Reading nanobody edits against a DUF2750 protein

The nanobody covers a patch of strands, neighbouring loops and a little helix on its target, a DUF2750 domain-containing protein from Bacillota. This surface mixes hydrophobic side chains with polar and charged ones. All structures and binding changes here come from computer prediction, not laboratory measurement.

Target sequence: MINKELEAVIKLPANKRYEYFIKKVVDFEEVWGLYHDGWAISQDDTGKMLMPFWPKKEFAELCSIEEWSDYTPKSIDLDEFINDWLPGIKKDGYKLSIFWNNNDSAVLEVDTLLRDLETELEKY

Starting nanobody: QVQLQESGGGLVQPGGSLRLSCAASGFTFSDYRMYWVRQAPGEGREWVSVINQEGETLYYADSVKGRFTIARDNVKNTLYLLMDSLKSDDTAVYYCAALKAGKNGKAGRLHWGQGTQVTVSS

This is the structural model for those sequences.
């Protein structure tokens, strides 16, 4: 059951995976990255740096291949993510790669994610 | 062991020029995208420029466009930043960084040099 739901979600278009991310991160109050002596990064076609994040451990783990094969999932508390991580990521000049599925992700500015998280949090 | 060592920083008057160098060893230099990054005290990082493996410039920060030139020499394993028309706002520690980019934009570990100070002051 869980594997079939994972397979269905991972195949959704990037904008739908972004919506899933917002809901699940607020619901579970944690965000997942990949870690191995430092946090995983990616980049766009122009070399702009991206920090990748996932809504669940299992989704991050599926991306521990190729250049990230030595990386393991690591969680970040949502309060820490909003209050410390997102401001620091913006200060360091990074953009965000939300819910990479080995094909694409939602790429966006820190302020966009912060606004969407705050909007979802108002529902609780 | 990946090693990056910057040099060529120093004190310069506004309007002056400097050339920074970054000597690389311990890896296949030509497989890596190379970056110049700067940071002033109490400020965030600014990603100044990036050059791809083939020597094509991919990016300059708006603050340095037309004044700075990134280049690399894959025979000498050296990255360069030619800085012209320097301003006080260019005062920072300049770091070179190396990234072996994979397919689909995935990247390995970002490697950093130790930095070289550039001070633009009258």
């Amino acid at each position: 059951m869980i594997n079939k739901e994972l397979e269905a979600v991972i195949k959704l278009p990037a904008n739908k995976r972004y919506e899933y991310f917002i809901k699940k991160v607020v619901d579970f109050e944690e965000v997942w990255g990949l870690y191995h002596d430092g946090w995983a990064i990616s980049q766009d076609d122009t070399g702009k740096m991206l920090m990748p994040f996932w809504p669940k451990k299992e989704f991050a783990e599926l991306c521990s291949i190729e250049e990230w094969s030595d990386y393991t999932p690591k969680s970040i508390d949502l309060d820490e993510f909003i209050n410390d991580w997102l401001p620091g990521i913006k200060k360091d000049g990074y953009k965000l790669s939300i819910f990479w599925n080995n094909n694409d992700s939602a790429v966006l500015e820190v302020d966009t994610l912060l606004r969407d998280l705050e909007t979802e949090l108002e529902k609780y | 062991q990946v090693q990056l060592q910057e040099s060529g920083g120093g004190l310069v008057q506004p309007g002056g020029s400097l050339r920074l160098s970054c000597a690389a060893s311990g890896f296949t230099f030509s497989d890596y995208r190379m970056y110049w990054v700067r940071q002033a005290p109490g400020e965030g990082r600014e990603w100044v420029s990036v050059i791809n493996q083939e020597g094509e410039t991919l990016y300059y920060a708006d603050s340095v466009k037309g004044r700075f030139t990134i280049a690399r020499d894959n025979v000498k394993n050296t990255l360069y930043l030619l800085m012209d028309s320097l301003k006080s706002d260019d005062t920072a520690v300049y770091y070179c960084a190396a990234l072996k980019a994979g397919k689909n934009g995935k990247a390995g570990r970002l490697h950093w040099g130790q930095g070289t100070q550039v001070t633009v002051s009258s």

Numbering is sequential along each chain and follows no antibody scheme. Each variant is made from, and compared with, the template: the best design so far.

Q: What does Y35W, in the binder's CDR1, do?

A: Computed binding goes down. Binder Tyr35 hydrogen-bonds to target Gln43 and the Gly47 backbone and rests on Met49, whereas the tryptophan variant cannot be placed reliably. The larger ring, lacking a hydroxyl, probably fits this spot poorly.

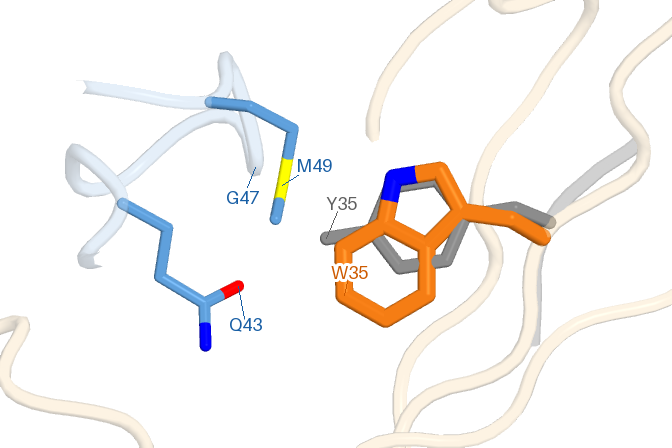
Y35W near target Gln43, Gly47 and Met49, with the old side chain gray, the new one orange and target residues blue. These views use one predicted model apiece and draw its polar contacts as dashes; the text follows the consensus of the predictions, so the two can differ.

Q: How does L58I, in CDR2, fare?

A: It ranks about the same, so the template stays. Binder Leu58 lies against target Thr46, and isoleucine loses that contact. Binder Tyr59 shifts from target Lys48 to Thr46, which may compensate.

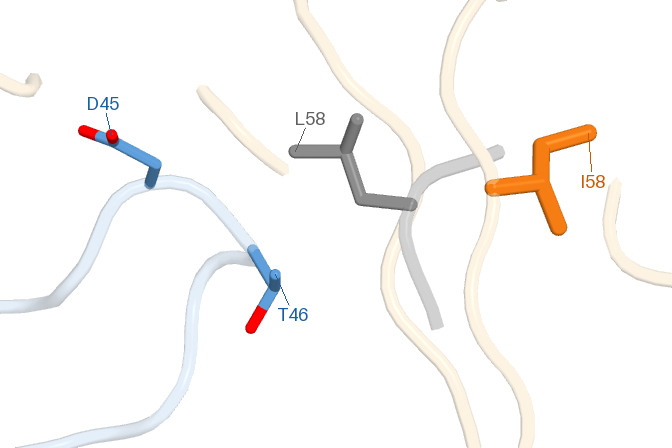
L58I beside target Asp45 and Thr46.

Q: What follows from pairing R33Y in CDR1 with K106Q in CDR3?

A: Computed binding hardly changes, and neither edit is kept. Binder Tyr33 loses arginine's hydrogen bond to target Gln43 but packs against Gln43 and Gly47. Binder Lys106 has a salt bridge to target Glu66, a hydrogen bond to the Ile65 backbone and contact with Trp68 and Trp100; glutamine only grazes Ser42, Glu66 and Trp100. The edits could be individually neutral or could cancel.

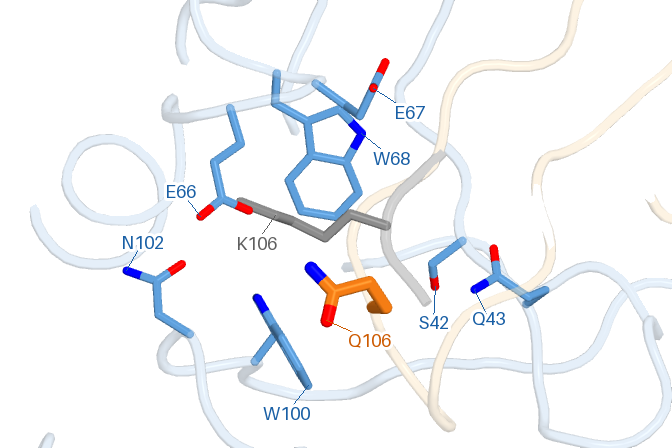
K106Q among target Ser42, Glu66, Trp68 and Trp100.

Q: What is the effect of L99F, in CDR3?

A: It is predicted to boost binding and joins the template. Binder Leu99 reaches only target Met49, while phenylalanine also covers Ile41, Ser42 and Gln43. Nearby backbone hydrogen bonds rearrange, and binder Lys106 loses its salt bridge to target Glu66. The broad ring plausibly fills space that leucine leaves open.

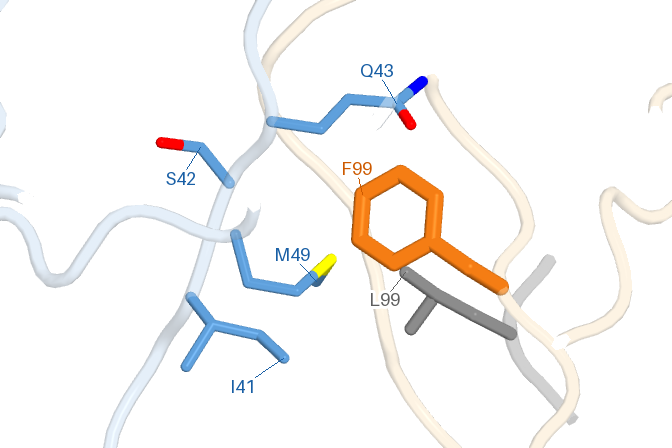
L99F with target Ile41, Ser42, Gln43 and Met49.

Q: How do F99W and R109E, both in CDR3, perform together?

A: They rank far worse, with no dependable model of the complex. In the template, binder Phe99 covers the patch around target Ile41, and binder Arg109 bonds to target Asp70 and the Glu67 backbone. Tryptophan may be too large, or glutamate may be repelled by that acidic loop; the pair cannot tell us which.

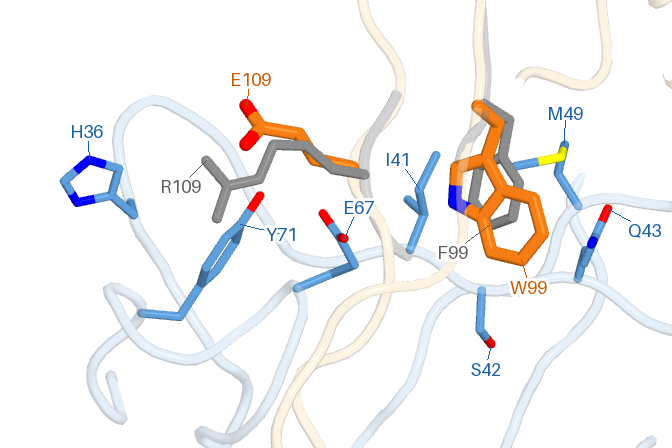
F99W and R109E laid onto the template's pose, near target Ile41, Met49 and Glu67.

Q: Does L110I, in CDR3, make a difference?

A: Yes, it is inferior by the score. Both side chains sit against target Ile41, so the contacts do not explain the drop.

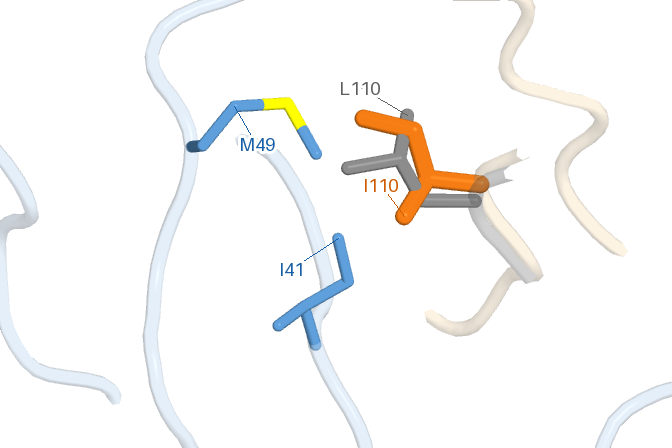
L110I next to target Ile41 and Met49.

Q: What happens with A107Y, in CDR3?

A: Computed binding probably goes down. Binder Ala107 touches target Trp68, and tyrosine adds contact with Trp100 and Glu66, including a hydrogen bond to the latter. However, binder Lys106 loses the salt bridge it makes to target Asp45 in this template. The added bulk may disturb its neighbour.

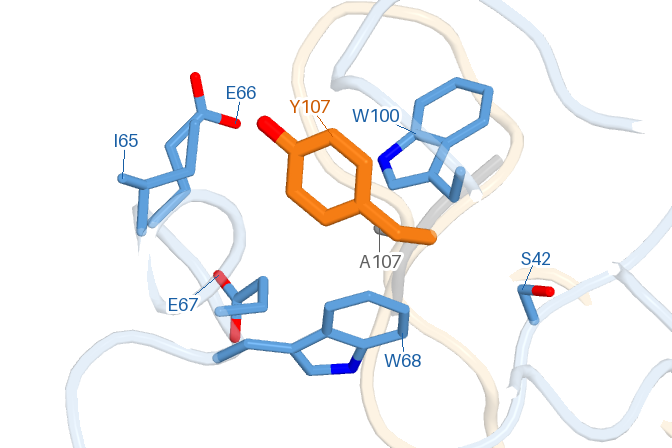
A107Y with target Glu66, Trp68 and Trp100.

Q: Where does R33L, in CDR1, rank?

A: It is roughly level with the template and is not kept. Arginine hydrogen-bonds to target Gln43, which leucine merely brushes. Binder Tyr35 also loses its bond to that glutamine, while binder Gly108 gains a backbone bond to target Ile41. The arginine's hydrogen bond seems dispensable.

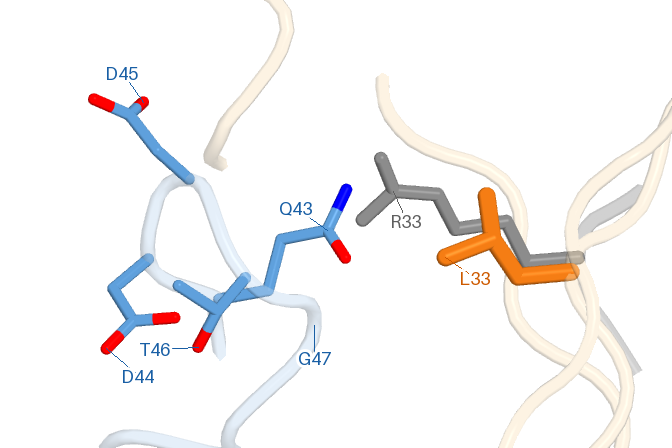
R33L beside the target stretch from Gln43 to Gly47.

Q: What does N104I do in CDR3?

A: It is predicted to diminish binding. Binder Asn104 leans on target Trp100, but isoleucine finds no lasting partner, and binder Lys103 loses its backbone bond to target Glu66. A branched hydrophobic residue may suit the shape of this loop less well than asparagine.

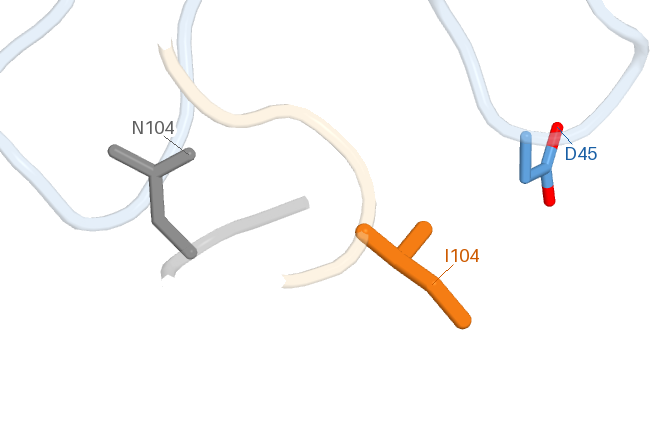
N104I near target Asp45, with the old binder laid onto the new pose.

Q: How does T57P, in CDR2, compare?

A: Computed binding holds steady, and the template is unchanged. Neither threonine nor proline makes consistent contact with the target, which probably explains the tolerance.

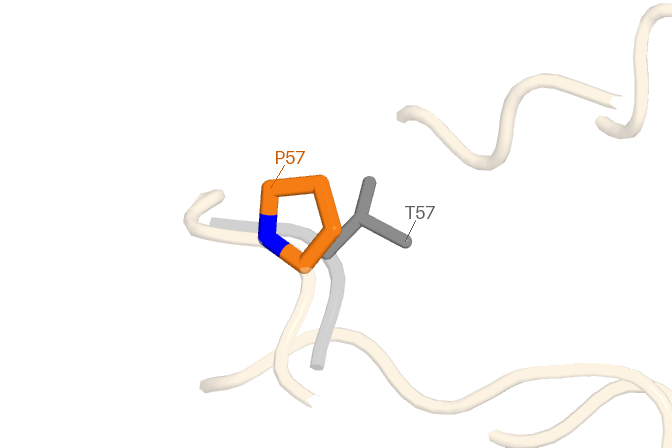
T57P, with no target residue close enough to draw.

Q: What comes of G108S, in CDR3?

A: Computed binding goes down sharply. The backbone of binder Gly108 hydrogen-bonds to target Trp68, and with serine no trustworthy binding arrangement emerges. The position may lack room for a side chain or need a backbone shape that glycine adopts most easily.

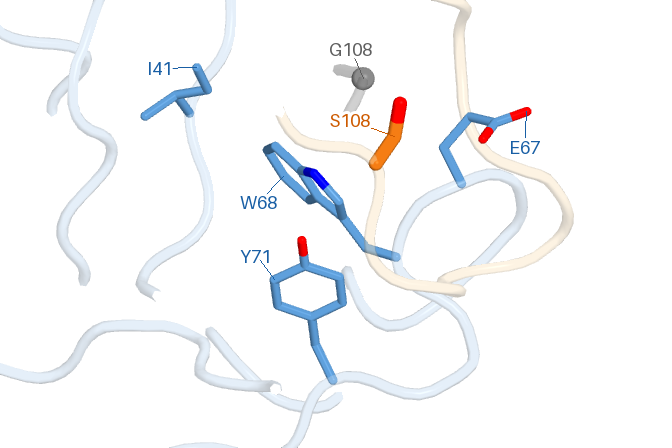
G108S laid onto the template's pose, near target Ile41, Trp68 and Tyr71.

Q: And G102K, in the same loop?

A: It ranks much the same and is not carried forward. Binder Gly102 skims target Glu66 and Glu67, whereas lysine forms a salt bridge with Glu67. Neighbouring contacts reshuffle, with binder Asn104 moving from target Trp100 to Asp44. The new charge pair may do little more than repay the cost of shedding water.

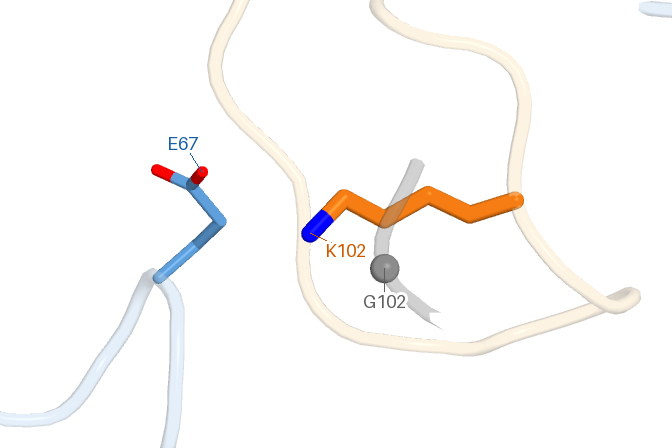
G102K by target Glu67, with the old binder laid onto the new pose.

Q: What results from combining K100Y and K106F in CDR3?

A: The pair is superior by the score, and both enter the template. Binder Tyr100 rests on target Glu67, which lysine scarcely reaches. Binder Phe106 gives up the salt bridge to target Asp45, keeps the Gln43 backbone bond and Trp100 contact, and adds Ser42, Leu50, Trp68 and Ser97. A ring plausibly suits this largely hydrophobic cluster, but neither edit can be credited alone.

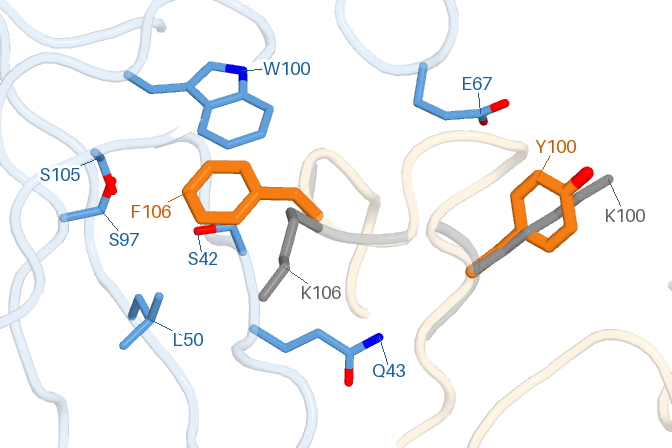
K100Y and K106F with target Ser42, Leu50, Glu67, Ser97 and Trp100.

Q: How does G102A, in CDR3, fare?

A: It ranks worse. Glycine's faint contact with target Glu67 gives way to alanine packing against Glu66, and binder Arg45 loses a backbone bond to target Lys91. The contacts offer no clear cause, especially as lysine is tolerated here in the earlier template.

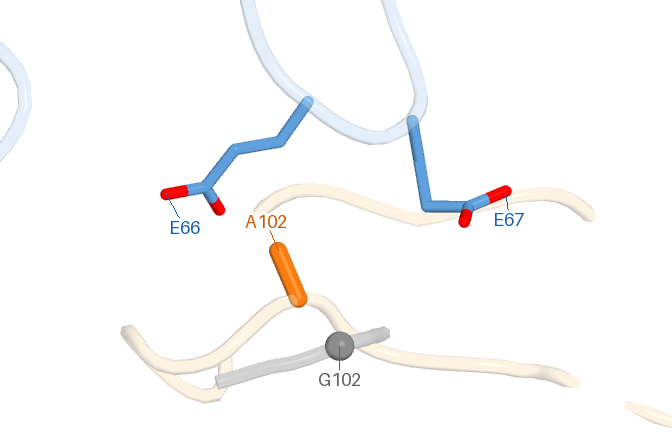
G102A beside target Glu66 and Glu67.

Q: What about Y35Q in CDR1 together with V50H in CDR2?

A: Computed binding goes far down, and the complex cannot be modelled with confidence. Binder Tyr35 hydrogen-bonds to target Gln43 and Gly47 and covers Met49, while binder Val50 only just meets target Thr46 and Gly47. Losing tyrosine is a likely cause given Y35W, though histidine could also crowd the interface.

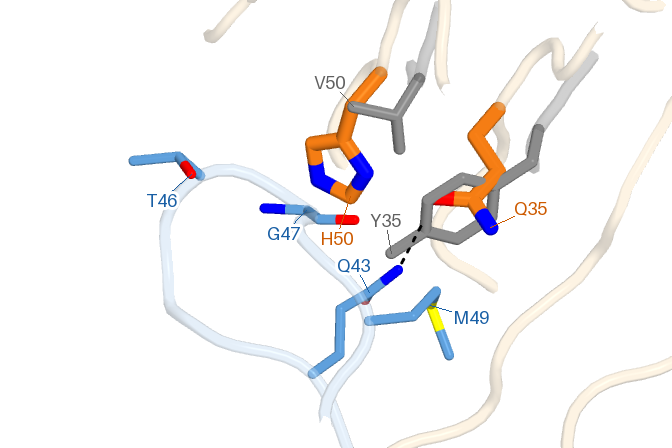
Y35Q and V50H near target Gln43, Thr46, Gly47 and Met49.

Q: What is the effect of G108N, in CDR3?

A: The variant is far inferior by the score. The backbone hydrogen bond moves from target Trp68 to Tyr71, which asparagine also touches. Binder Tyr59, Tyr100 and Phe106 lose contact with target Gly47, Glu67 and Leu50, respectively. Taken with G108S, this suggests that a side chain here unseats the loop.

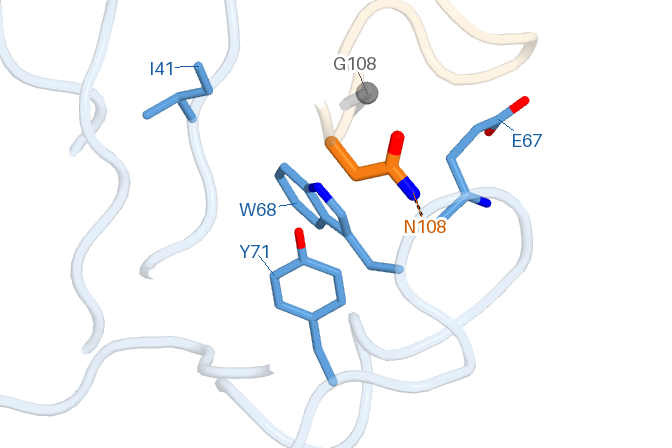
G108N among target Ile41, Glu67, Trp68 and Tyr71.

Q: How does R33Y, in CDR1, do on its own?

A: Computed binding goes up, and the edit is kept. In this template, binder Arg33 hydrogen-bonds to target Gln43 and the backbones of Asp44 and Asp45; tyrosine retains only the packing against Gln43. The contacts alone do not explain the gain, though a flat ring may fit better than arginine or leucine. In the earlier pairing, K106Q or the different template may mask the benefit.

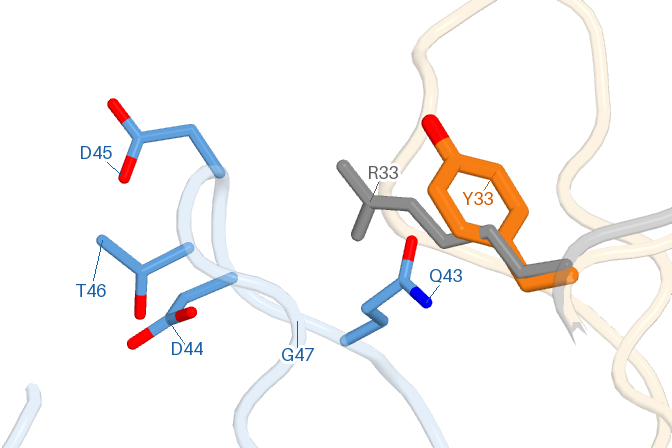
R33Y beside the target stretch from Gln43 to Gly47.

The best design overall carries R33Y, L99F, K100Y and K106F. It ranks far better than the start, and its interface is predicted with moderate confidence.

Final nanobody: QVQLQESGGGLVQPGGSLRLSCAASGFTFSDYYMYWVRQAPGEGREWVSVINQEGETLYYADSVKGRFTIARDNVKNTLYLLMDSLKSDDTAVYYCAAFYAGKNGFAGRLHWGQGTQVTVSS

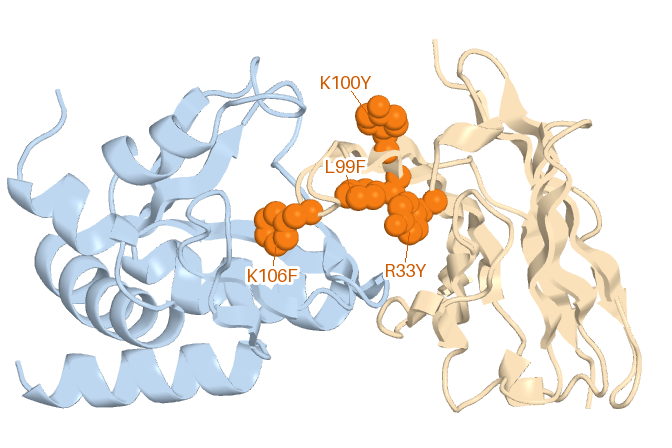
The whole final complex, with the target pale blue, the binder pale orange and side chains that differ from the start as orange spheres.

Against this target, the predictions favor aromatic side chains of the right size. Binder Phe99 spans target Ile41 to Gln43 and Met49, while binder Tyr33 and Tyr35 meet target Gln43, with Tyr35 supplying hydrogen bonds. Binder Tyr100 and Phe106 are favored as a pair, the first on target Glu67 and the second among Leu50, Trp68 and Trp100. Binder framework residues Arg45 and Trp47, never edited, cover the region around target Asp92.

The predictions also favor keeping binder Gly108 and Leu110, probably a small residue at 107, and tentatively Arg109 opposite target Asp70. They argue against serine or asparagine at binder position 108, replacing Tyr35, alanine at 102, isoleucine at 104, and combining Trp99 with Glu109.